# Varying a nanobody against Arsenophonus Cro

The target is the DNA-binding transcriptional regulator Cro, from Arsenophonus.

Target sequence: MYKSYVIKYFNSAAALARTLNINRASISTWNEIIPEKRALQIERITAGALTYDPALYIKSPFTQNKSSKTEYCNKETNIGLAKCENF

Starting nanobody, numbered sequentially along the chain: QVQLQESGGGLVQPGGSLRLSCAASGDTSHIFTMGWYRQAPGHQRELVAVKIYDFGPHYTESVKGRFTISRDNARKMVYLQMNSLKPEDTAVYYCNAITIYYDGGDLEVYKYWGQGTQVTVSS

In silico complex, binder last:
């Protein structure tokens, strides 16, 4: 997920920082490819309007074999960053 | 706890229009995103449209220009205006809400679903 695109989507770095509940200074330190944790959070809260692309991140345990092991809820309980929702 | 109730589904001829409504109730103060998904028989549930807080709406490609999402934050309502309906739009349409919380400094995300409303587009 590219920093310039995300900032444009949220209209400003300040609005993005408020949405994620982080300091704007933290966003200033980001590379053009934003931190993977933040990309996943942004995808979830935007319902996929902004997408997490695993190919942008050097290491993904589920790249290429995701169709055989789709474990989104299980992975999120393992990392504790977001919770599974009701279906 | 958020509860969602859809209305406005039905049977319509190709080229017709329907307006779906969804009312949110319960603990609605942390709703960030509201929108619509749909599921046709034998298919996975797919995103149709979302309205993300004060930011622009997002649509799946197949409905752009035909469907319009709008949101009334004061009434905790979301609407889907569906024009130029096609048989391919036949599905159960689910209202969705996404809540965000900042407790403990970390972002917590929860999703809620309605029971769905049937939309059938047939001659």
């Amino acid at each position: 997920m590219y920093k310039s695109y995300v900032i444009k989507y949220f209209n400003s770095a300040a609005a993005l920082a408020r949405t994620l509940n982080i300091n704007r200074a933290s966003i200033s330190t980001w590379n053009e490819i934003i931190p993977e944790k933040r990309a996943l959070q942004i995808e979830r809260i935007t319902a996929g309007a902004l997408t997490y692309d695993p190919a942008l991140y050097i290491k993904s345990p589920f790249t290429q074999n995701k169709s055989s092991k789709t474990e989104y809820c299980n992975k999120e309980t393992n990392i504790g960053l977001a919770k599974c929702e009701n279906f | 706890q958020v509860q969602l109730q859809e209305s406005g589904g039905g049977l319509v001829q190709p080229g017709g229009s329907l307006r779906l409504s969804c009312a949110a109730s319960g603990d609605t103060s942390h709703i960030f995103t509201m929108g619509w998904y749909r599921q046709a028989p034998g298919h996975q549930r797919e995103l149709v449209a979302v309205k993300i807080y004060d930011f622009g709406p997002h649509y799946t490609e197949s409905v752009k220009g035909r469907f319009t999402i709008s949101r009334d934050n004061a009434r905790k309502m979301v609407y889907l205006q569906m024009n130029s309906l096609k048989p391919e739009d036949t599905a159960v349409y689910y209202c969705n809400a996404i809540t965000i919380y900042y407790d403990g400094g970390d972002l917590e995300v929860y999703k809620y679903w309605g029971q769905g409303t049937q939309v059938t587009v047939s001659s």

All structures and changes in binding described here are computed predictions, with nothing measured in the lab.

## Variant 1

In the nanobody, p.His58Trp/p.Ile100Asn replaces a CDR2 histidine resting on Cro's Ala49 and a CDR3 isoleucine against Cro's Ile45. Predicted affinity is lower, and the starting sequence remains the working design. No reliable binding position emerges. Polar asparagine probably suits Ile45 poorly, though the bulky tryptophan could also contribute.

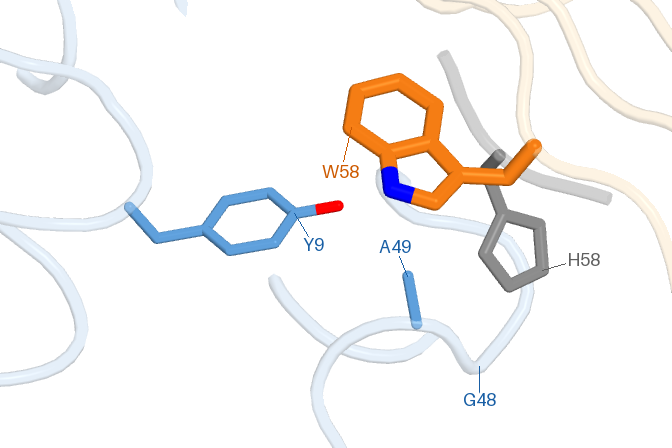
p.His58Trp near Cro's Tyr9, Gly48 and Ala49, with the old side chain gray, the new one orange and target residues blue. In every panel, a dashed line is a polar contact in that particular model; only those that persist from model to model count as bonds in the text.

## Variant 2

Next comes p.Phe32Met/p.Phe55Val/p.His58Tyr/p.Glu108Tyr. Phe32 in CDR1 touches Cro's Thr19 and Ile45, Phe55 in CDR2 meets its Phe10, and His58 its Ala49; Glu108 has no stable partner. The variant has lower predicted affinity and an uncertain pose. Giving up two aromatic rings may weaken the packing.

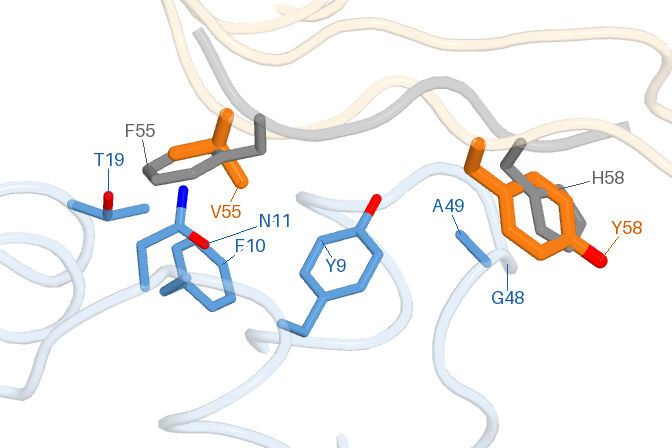
p.Phe55Val/p.His58Tyr beside Cro's Tyr9, Phe10 and Ala49.

## Variant 3

p.Phe55Trp/p.Tyr102Ile enlarges the ring on Cro's Phe10 and replaces a CDR3 tyrosine that lies against Cro's Thr19 and Asn21, hydrogen-bonding to the Thr19 backbone. Predicted affinity comes out lower, with no dependable pose. Isoleucine's side chain cannot supply that bond, and tryptophan may fit poorly.

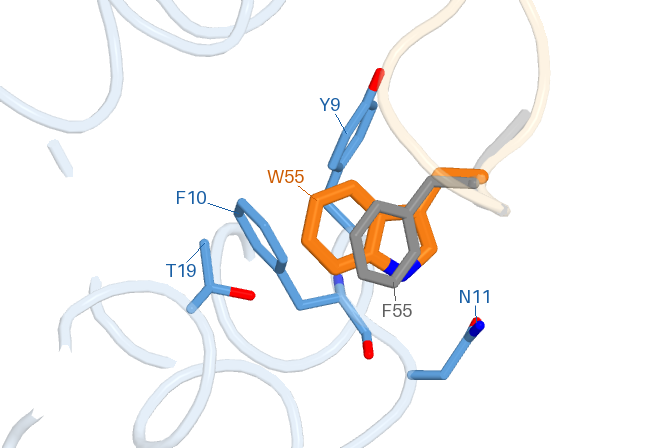
p.Phe55Trp overlaid on the earlier pose, near Cro's Tyr9 and Phe10.

## Variant 4

With p.Phe32Ile/p.Thr33Asp/p.Gly56Ala/p.Gly105Ala, both CDR1 contacts change: Phe32 on Cro's Thr19 and Ile45, and Thr33, which hydrogen-bonds to the Ile45 backbone. The glycines only graze Cro's Tyr9 and Asn21, respectively. Predicted affinity is much lower, and the complex is unsettled. Aspartate may be costly because it brings charge to a greasy patch and cannot donate a hydrogen bond as threonine does.

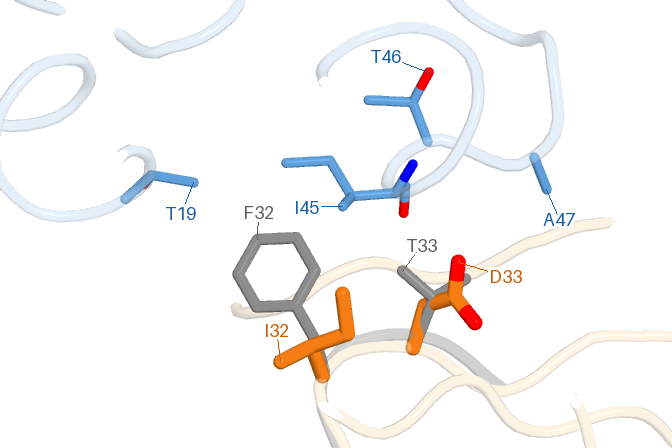
p.Phe32Ile/p.Thr33Asp overlaid on the earlier pose, by Cro's Thr19 and Ile45.

## Variant 5

p.Thr33Ile/p.Ile52Ala/p.His58Tyr/p.Lys111His alters Thr33's bond to Cro's Ile45, Ile52's packing on its Tyr9 and Thr46, and His58's contact with its Ala49. Lys111 just brushes Cro's Arg44 and Glu85. The result is lower predicted affinity without a clear pose. Losing the threonine hydroxyl is one plausible cause, and trimming Ile52 to alanine is another.

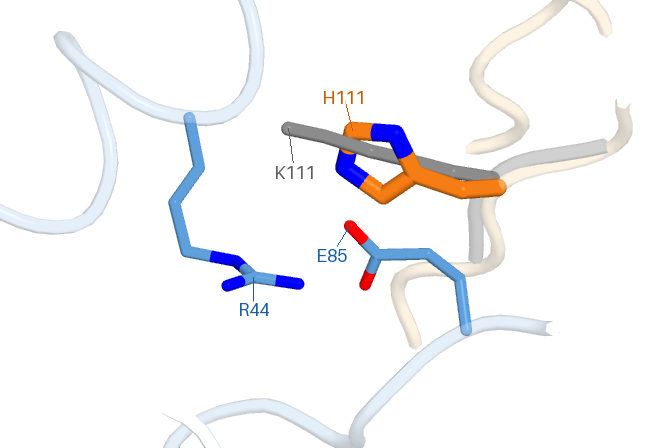
p.Lys111His overlaid on the earlier pose, near Cro's Arg44 and Glu85.

## Variant 6

p.Ile100Ser/p.Lys111His changes the isoleucine on Cro's Ile45 and the lysine skimming its Arg44 and Glu85. Predicted affinity is far lower, and the nanobody has no convincing placement. As in variant 1, position 100 turns polar, suggesting that Cro's Ile45 needs a hydrophobic partner, although neither variant tests that alone.

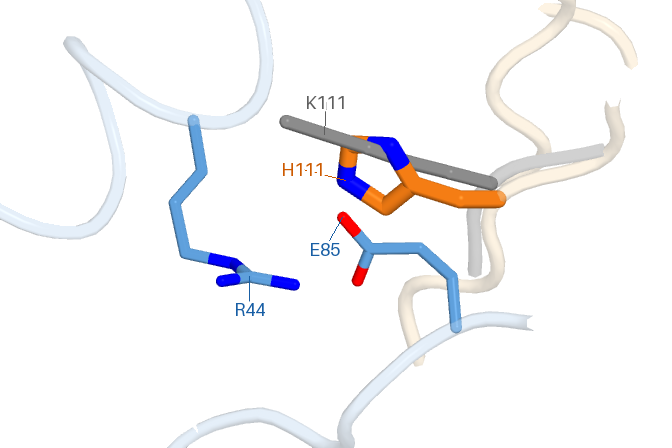
p.Lys111His overlaid on the earlier pose, with Cro's Arg44 and Glu85.

## Variant 7

In p.Thr33Val/p.Gly56Ile/p.Leu107Phe/p.Val109Ala, the outgoing Thr33 and Val109 both contact Cro's Ile45, Leu107 leans on its Gln41, and Gly56 grazes its Tyr9. This gives lower predicted affinity and a doubtful pose. Valine lacks threonine's hydroxyl and alanine offers less surface, so Ile45 may lose two supports at once.

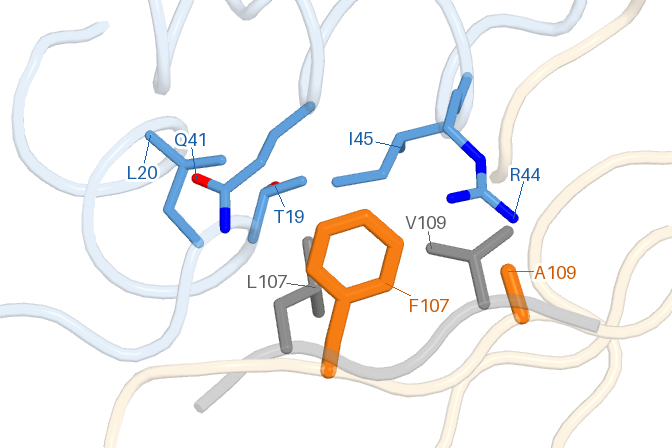
p.Leu107Phe/p.Val109Ala near Cro's Gln41, Arg44 and Ile45.

## Variant 8

p.Tyr102Arg/p.Val109Ile replaces the tyrosine on Cro's Thr19 and Asn21 and the valine on its Ile45. Predicted affinity is higher, making this the working design.

The nanobody shifts. Arg102 keeps tyrosine's contacts, adds a hydrogen bond to the backbone of Cro's Arg18, and bonds to Asn21 through its own backbone. Ile109 covers Cro's Gln41, Arg44 and Ile45, with a backbone bond to Arg44. Arginine's several donors probably suit the exposed target backbone, while isoleucine adds packing; either could drive the gain.

Elsewhere, Leu107 reaches Cro's Leu20 and Tyr112 its Gly80, while Ile52 leaves its Tyr9 and Lys111 approaches its similarly charged Arg44.

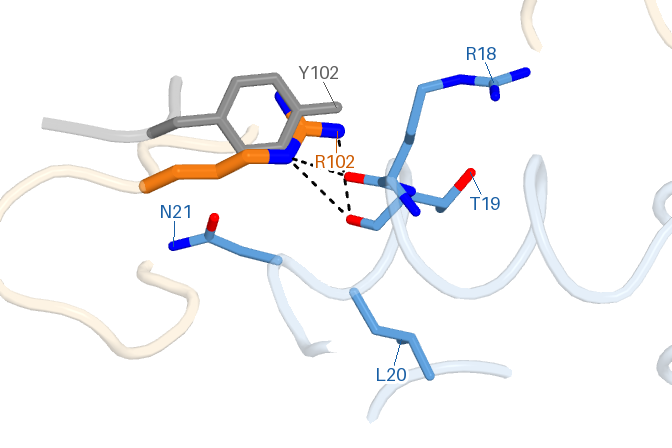
p.Tyr102Arg beside Cro's Arg18, Thr19 and Asn21.

## Variant 9

p.Asp106Glu/p.Lys111Glu reverses the charge near Cro's Arg44 and lengthens Asp106, which now forms salt bridges with Cro's Lys37 and Arg38 and a hydrogen bond with its Gln41. Predicted affinity is essentially unchanged, so variant 8 stays.

In a shifted pose, Glu106 keeps only the Lys37 bridge and Glu111 finds no lasting partner. Tyr112 and Trp113 lose Cro's Gly80 and Glu76. Relief from repulsion may offset these losses, or these contacts may matter little.

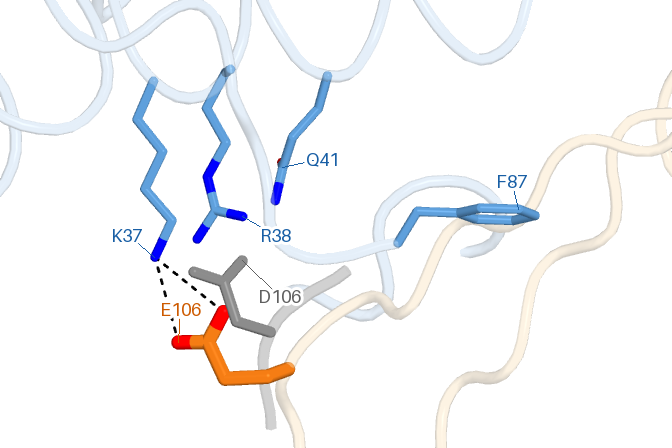
p.Asp106Glu near Cro's Lys37, Arg38 and Gln41.

## Variant 10

p.Lys111Tyr/p.Tyr112Asp replaces the lysine near Cro's Arg44 and the tyrosine on its Gly80. Here predicted affinity is lower and the pose unreliable. The contacts offer little explanation, since variant 9 loses both interactions without evident cost.

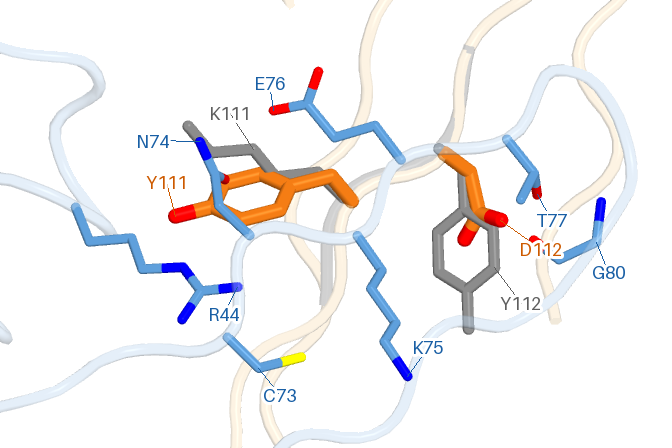
p.Lys111Tyr/p.Tyr112Asp overlaid on the earlier pose, near Cro's Arg44, Glu76 and Gly80.

## Variant 11

p.Gly105Leu/p.Asp106Glu changes a glycine grazing Cro's Asn21 and the aspartate engaging its Lys37, Arg38 and Gln41. Predicted affinity stays about level, and neither replacement is kept. Leu105 makes no stable contact, Glu106 bridges only to Lys37, and Lys111 moves clear of Cro's Arg44. Aspartate's fuller network seems dispensable.

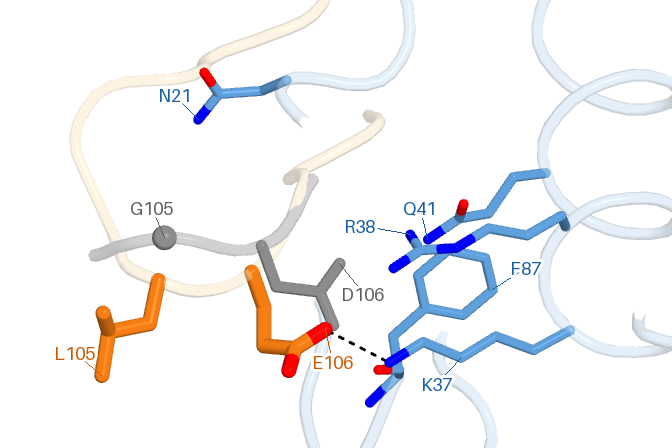
p.Gly105Leu/p.Asp106Glu near Cro's Asn21, Lys37 and Arg38.

## Variant 12

Back in CDR2, p.Ile52Tyr/p.Phe55His replaces the residues against Cro's Thr46 and Phe10, respectively. Predicted affinity is lower, with no trustworthy pose. Tyrosine may crowd Thr46, and histidine is a more polar partner for Phe10.

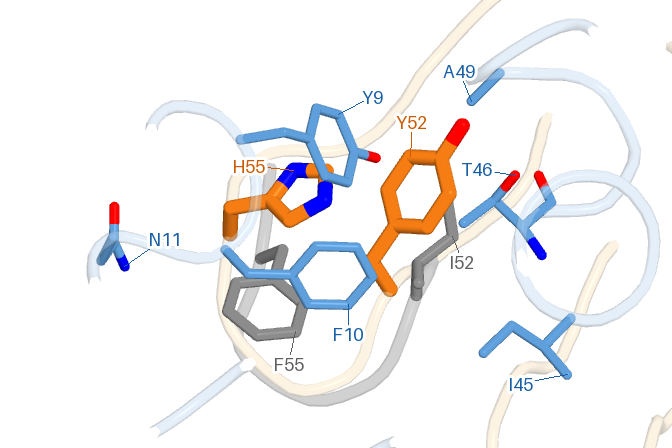
p.Ile52Tyr/p.Phe55His overlaid on the earlier pose, by Cro's Phe10 and Thr46.

## Variant 13

p.Ile52Pro/p.Gly56Arg changes the isoleucine on Cro's Thr46 and the glycine skimming its Tyr9. The pair gives higher predicted affinity and becomes the working design.

Pro52 still meets Thr46, while Arg56 lies against Tyr9 and hydrogen-bonds to it through its own backbone. Ile109 loses Cro's Gln41, and Lys111 leaves its Arg44. Proline may steady the loop while arginine's long side chain supplies new surface, but their effects cannot be separated.

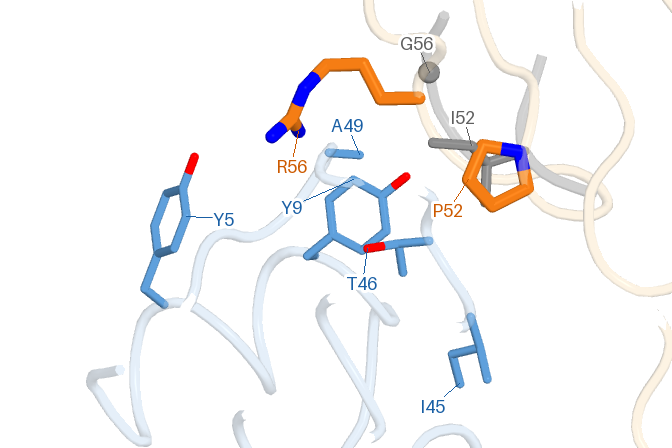
p.Ile52Pro/p.Gly56Arg beside Cro's Tyr9 and Thr46.

## Variant 14

p.Pro52Arg/p.Phe55Met/p.Arg56Lys/p.Leu107Tyr touches four contacts: Pro52 on Cro's Thr46, Phe55 now on its Tyr9 and Phe10, Arg56 on its Tyr9, and Leu107 on its Leu20 and Gln41. Much lower predicted affinity follows, with no settled pose. Swapping two rings for flexible chains may undo the CDR2 fit, though any of the four could contribute.

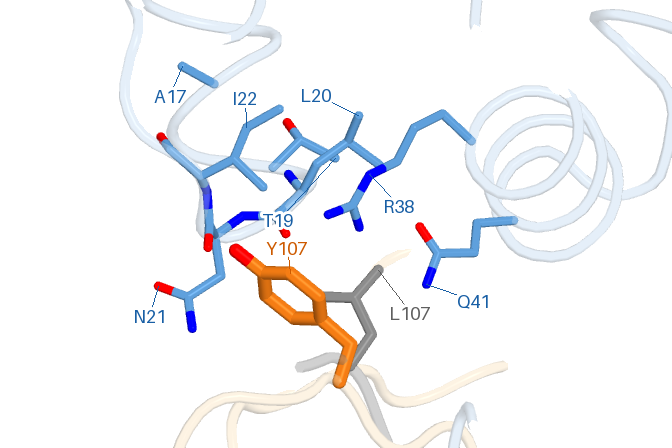
p.Leu107Tyr overlaid on the earlier pose, near Cro's Leu20 and Gln41.

## Variant 15

p.Glu108Val/p.Tyr110Pro replaces two CDR3 residues without lasting target contacts. Predicted affinity hardly moves, leaving variant 13 in place.

The pose shifts: Val108 stays unengaged and Pro110 brushes Cro's Arg44. Ile109 regains Cro's Gln41, and Lys111 presses against Arg44 despite their like charges. Arg102 loses its hold on Cro's Arg18 and Thr19, so gains and losses may cancel.

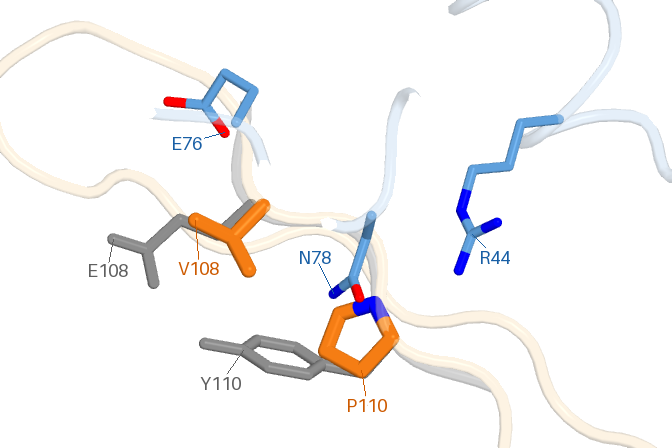
p.Glu108Val/p.Tyr110Pro near Cro's Arg44, Glu76 and Asn78, with the old binder overlaid on the new pose.

## Variant 16

In p.Phe32Asn/p.Val50Ala/p.Phe55Tyr/p.Asp106Met, Phe32 starts on Cro's Thr19 and Ile45, Val50 on its Ala47, Phe55 on its Tyr9 and Phe10, and Asp106 in a bridge with its Lys37. Predicted affinity is sharply lower and the pose uncertain. The first three replacements shrink hydrophobic contacts or make them more polar, which probably suits this surface poorly, and the fourth removes a charge.

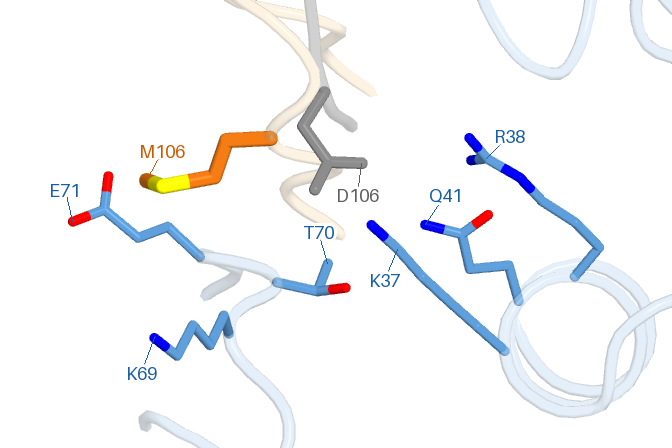
p.Asp106Met overlaid on the earlier pose, near Cro's Lys37, Arg38 and Gln41.

## Variant 17

p.Phe55Glu/p.Arg102His replaces the ring on Cro's Tyr9 and Phe10 and the arginine bonded to its Arg18, Thr19 and Asn21. The variant's predicted affinity is far lower, with no clear placement. Glutamate likely sits badly against aromatic rings, and histidine may not reach the target backbone.

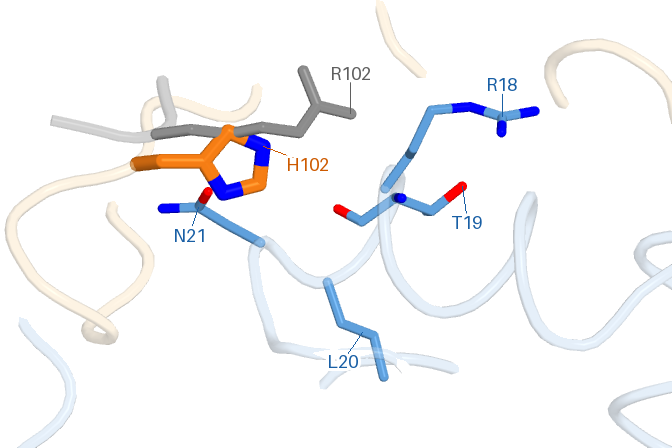
p.Arg102His overlaid on the earlier pose, beside Cro's Arg18, Thr19 and Asn21.

## Variant 18

p.Tyr53Gly/p.Ile100Leu/p.Gly104Asp/p.Asp106Glu changes Ile100 on Cro's Ile45, Asp106 paired with its Lys37, and two residues without stable contacts. Predicted affinity is higher, and all four replacements enter the working design.

Leu100 keeps the Ile45 contact, while Gly53 and Asp104 remain unengaged. Glu106 trades the salt bridge for a bond from its backbone to Cro's Asn21. Arg102 loses its own such bond, and Leu107 leaves Cro's Gln41. These contacts do not clearly explain the gain; a change in loop shape might.

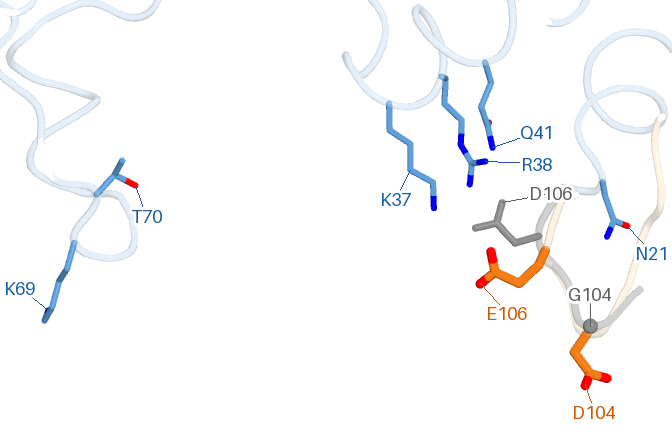
p.Gly104Asp/p.Asp106Glu near Cro's Asn21, Lys37 and Arg38.

## Variant 19

p.Phe32Leu/p.Pro52Tyr/p.Arg102Leu/p.Glu106Arg replaces Phe32 on Cro's Thr19 and Ile45, Pro52 on its Thr46, Arg102 bonded to its Arg18 and Thr19, and Glu106 bonded to its Asn21. Predicted affinity is much lower, without a reliable pose. Leucine cannot make arginine's side-chain hydrogen bonds, tyrosine may again crowd Thr46, and Arg106 may be repelled by Cro's Lys37 and Arg38.

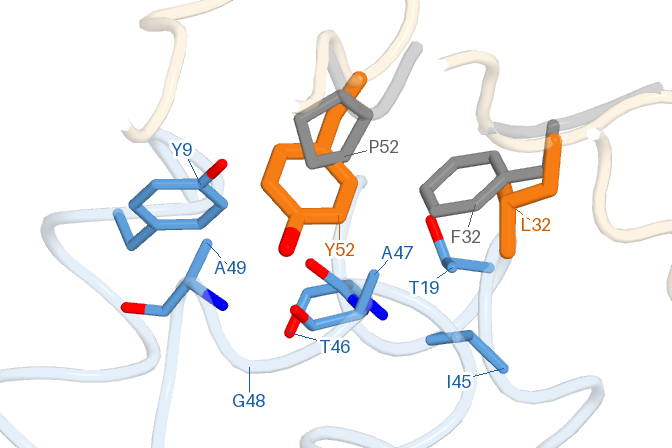
p.Phe32Leu/p.Pro52Tyr overlaid on the earlier pose, near Cro's Thr19, Ile45 and Thr46.

## The final design

Variant 18 is the best overall, and it includes the replacements from variants 8 and 13. Its predicted affinity is far higher than the starting nanobody's, with moderate confidence in the modelled interface.

Final sequence: QVQLQESGGGLVQPGGSLRLSCAASGDTSHIFTMGWYRQAPGHQRELVAVKPGDFRPHYTESVKGRFTISRDNARKMVYLQMNSLKPEDTAVYYCNAITLYRDDGELEIYKYWGQGTQVTVSS

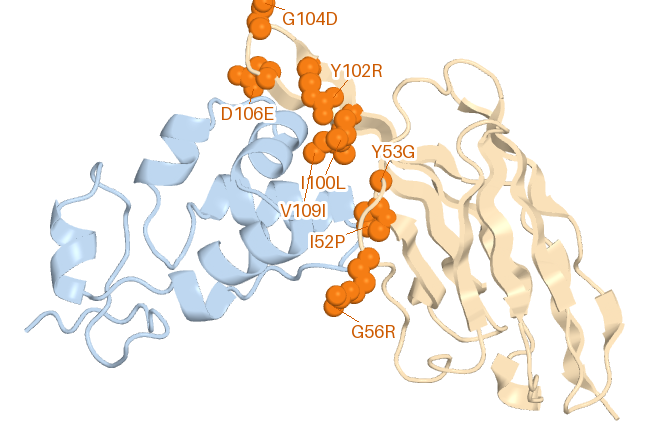
The final complex, with Cro pale blue, the nanobody pale orange and side chains that differ from the start as orange spheres.

## What Cro wants from a binder

Every variant combines replacements, so preferences at single positions remain inferences. The predictions favor a hydrophobic cluster around Cro's Ile45, formed by the nanobody's Phe32, Ile98, Leu100 and Ile109, with Thr33 hydrogen-bonding to the target backbone.

In CDR2, they favor compact Pro52 on Cro's Thr46, Phe55 on its Tyr9 and Phe10, and Arg56 at its Tyr9. Val50 and His58 cover Cro's Ala47 and Ala49. In CDR3, a long hydrogen-bond donor, Arg102, suits the backbone of Cro's Arg18 and Thr19, and Leu107 meets its Leu20. Position 106 accepts either acidic residue, and its salt bridge appears optional.

The predictions argue against polar residues at nanobody position 100, bulky ones at 52, 58 or 107, and side chains at 102 that are short or cannot donate hydrogen bonds. They also favor leaving Phe32, Thr33 and Phe55 alone, since every variant that replaces any of them has lower predicted affinity.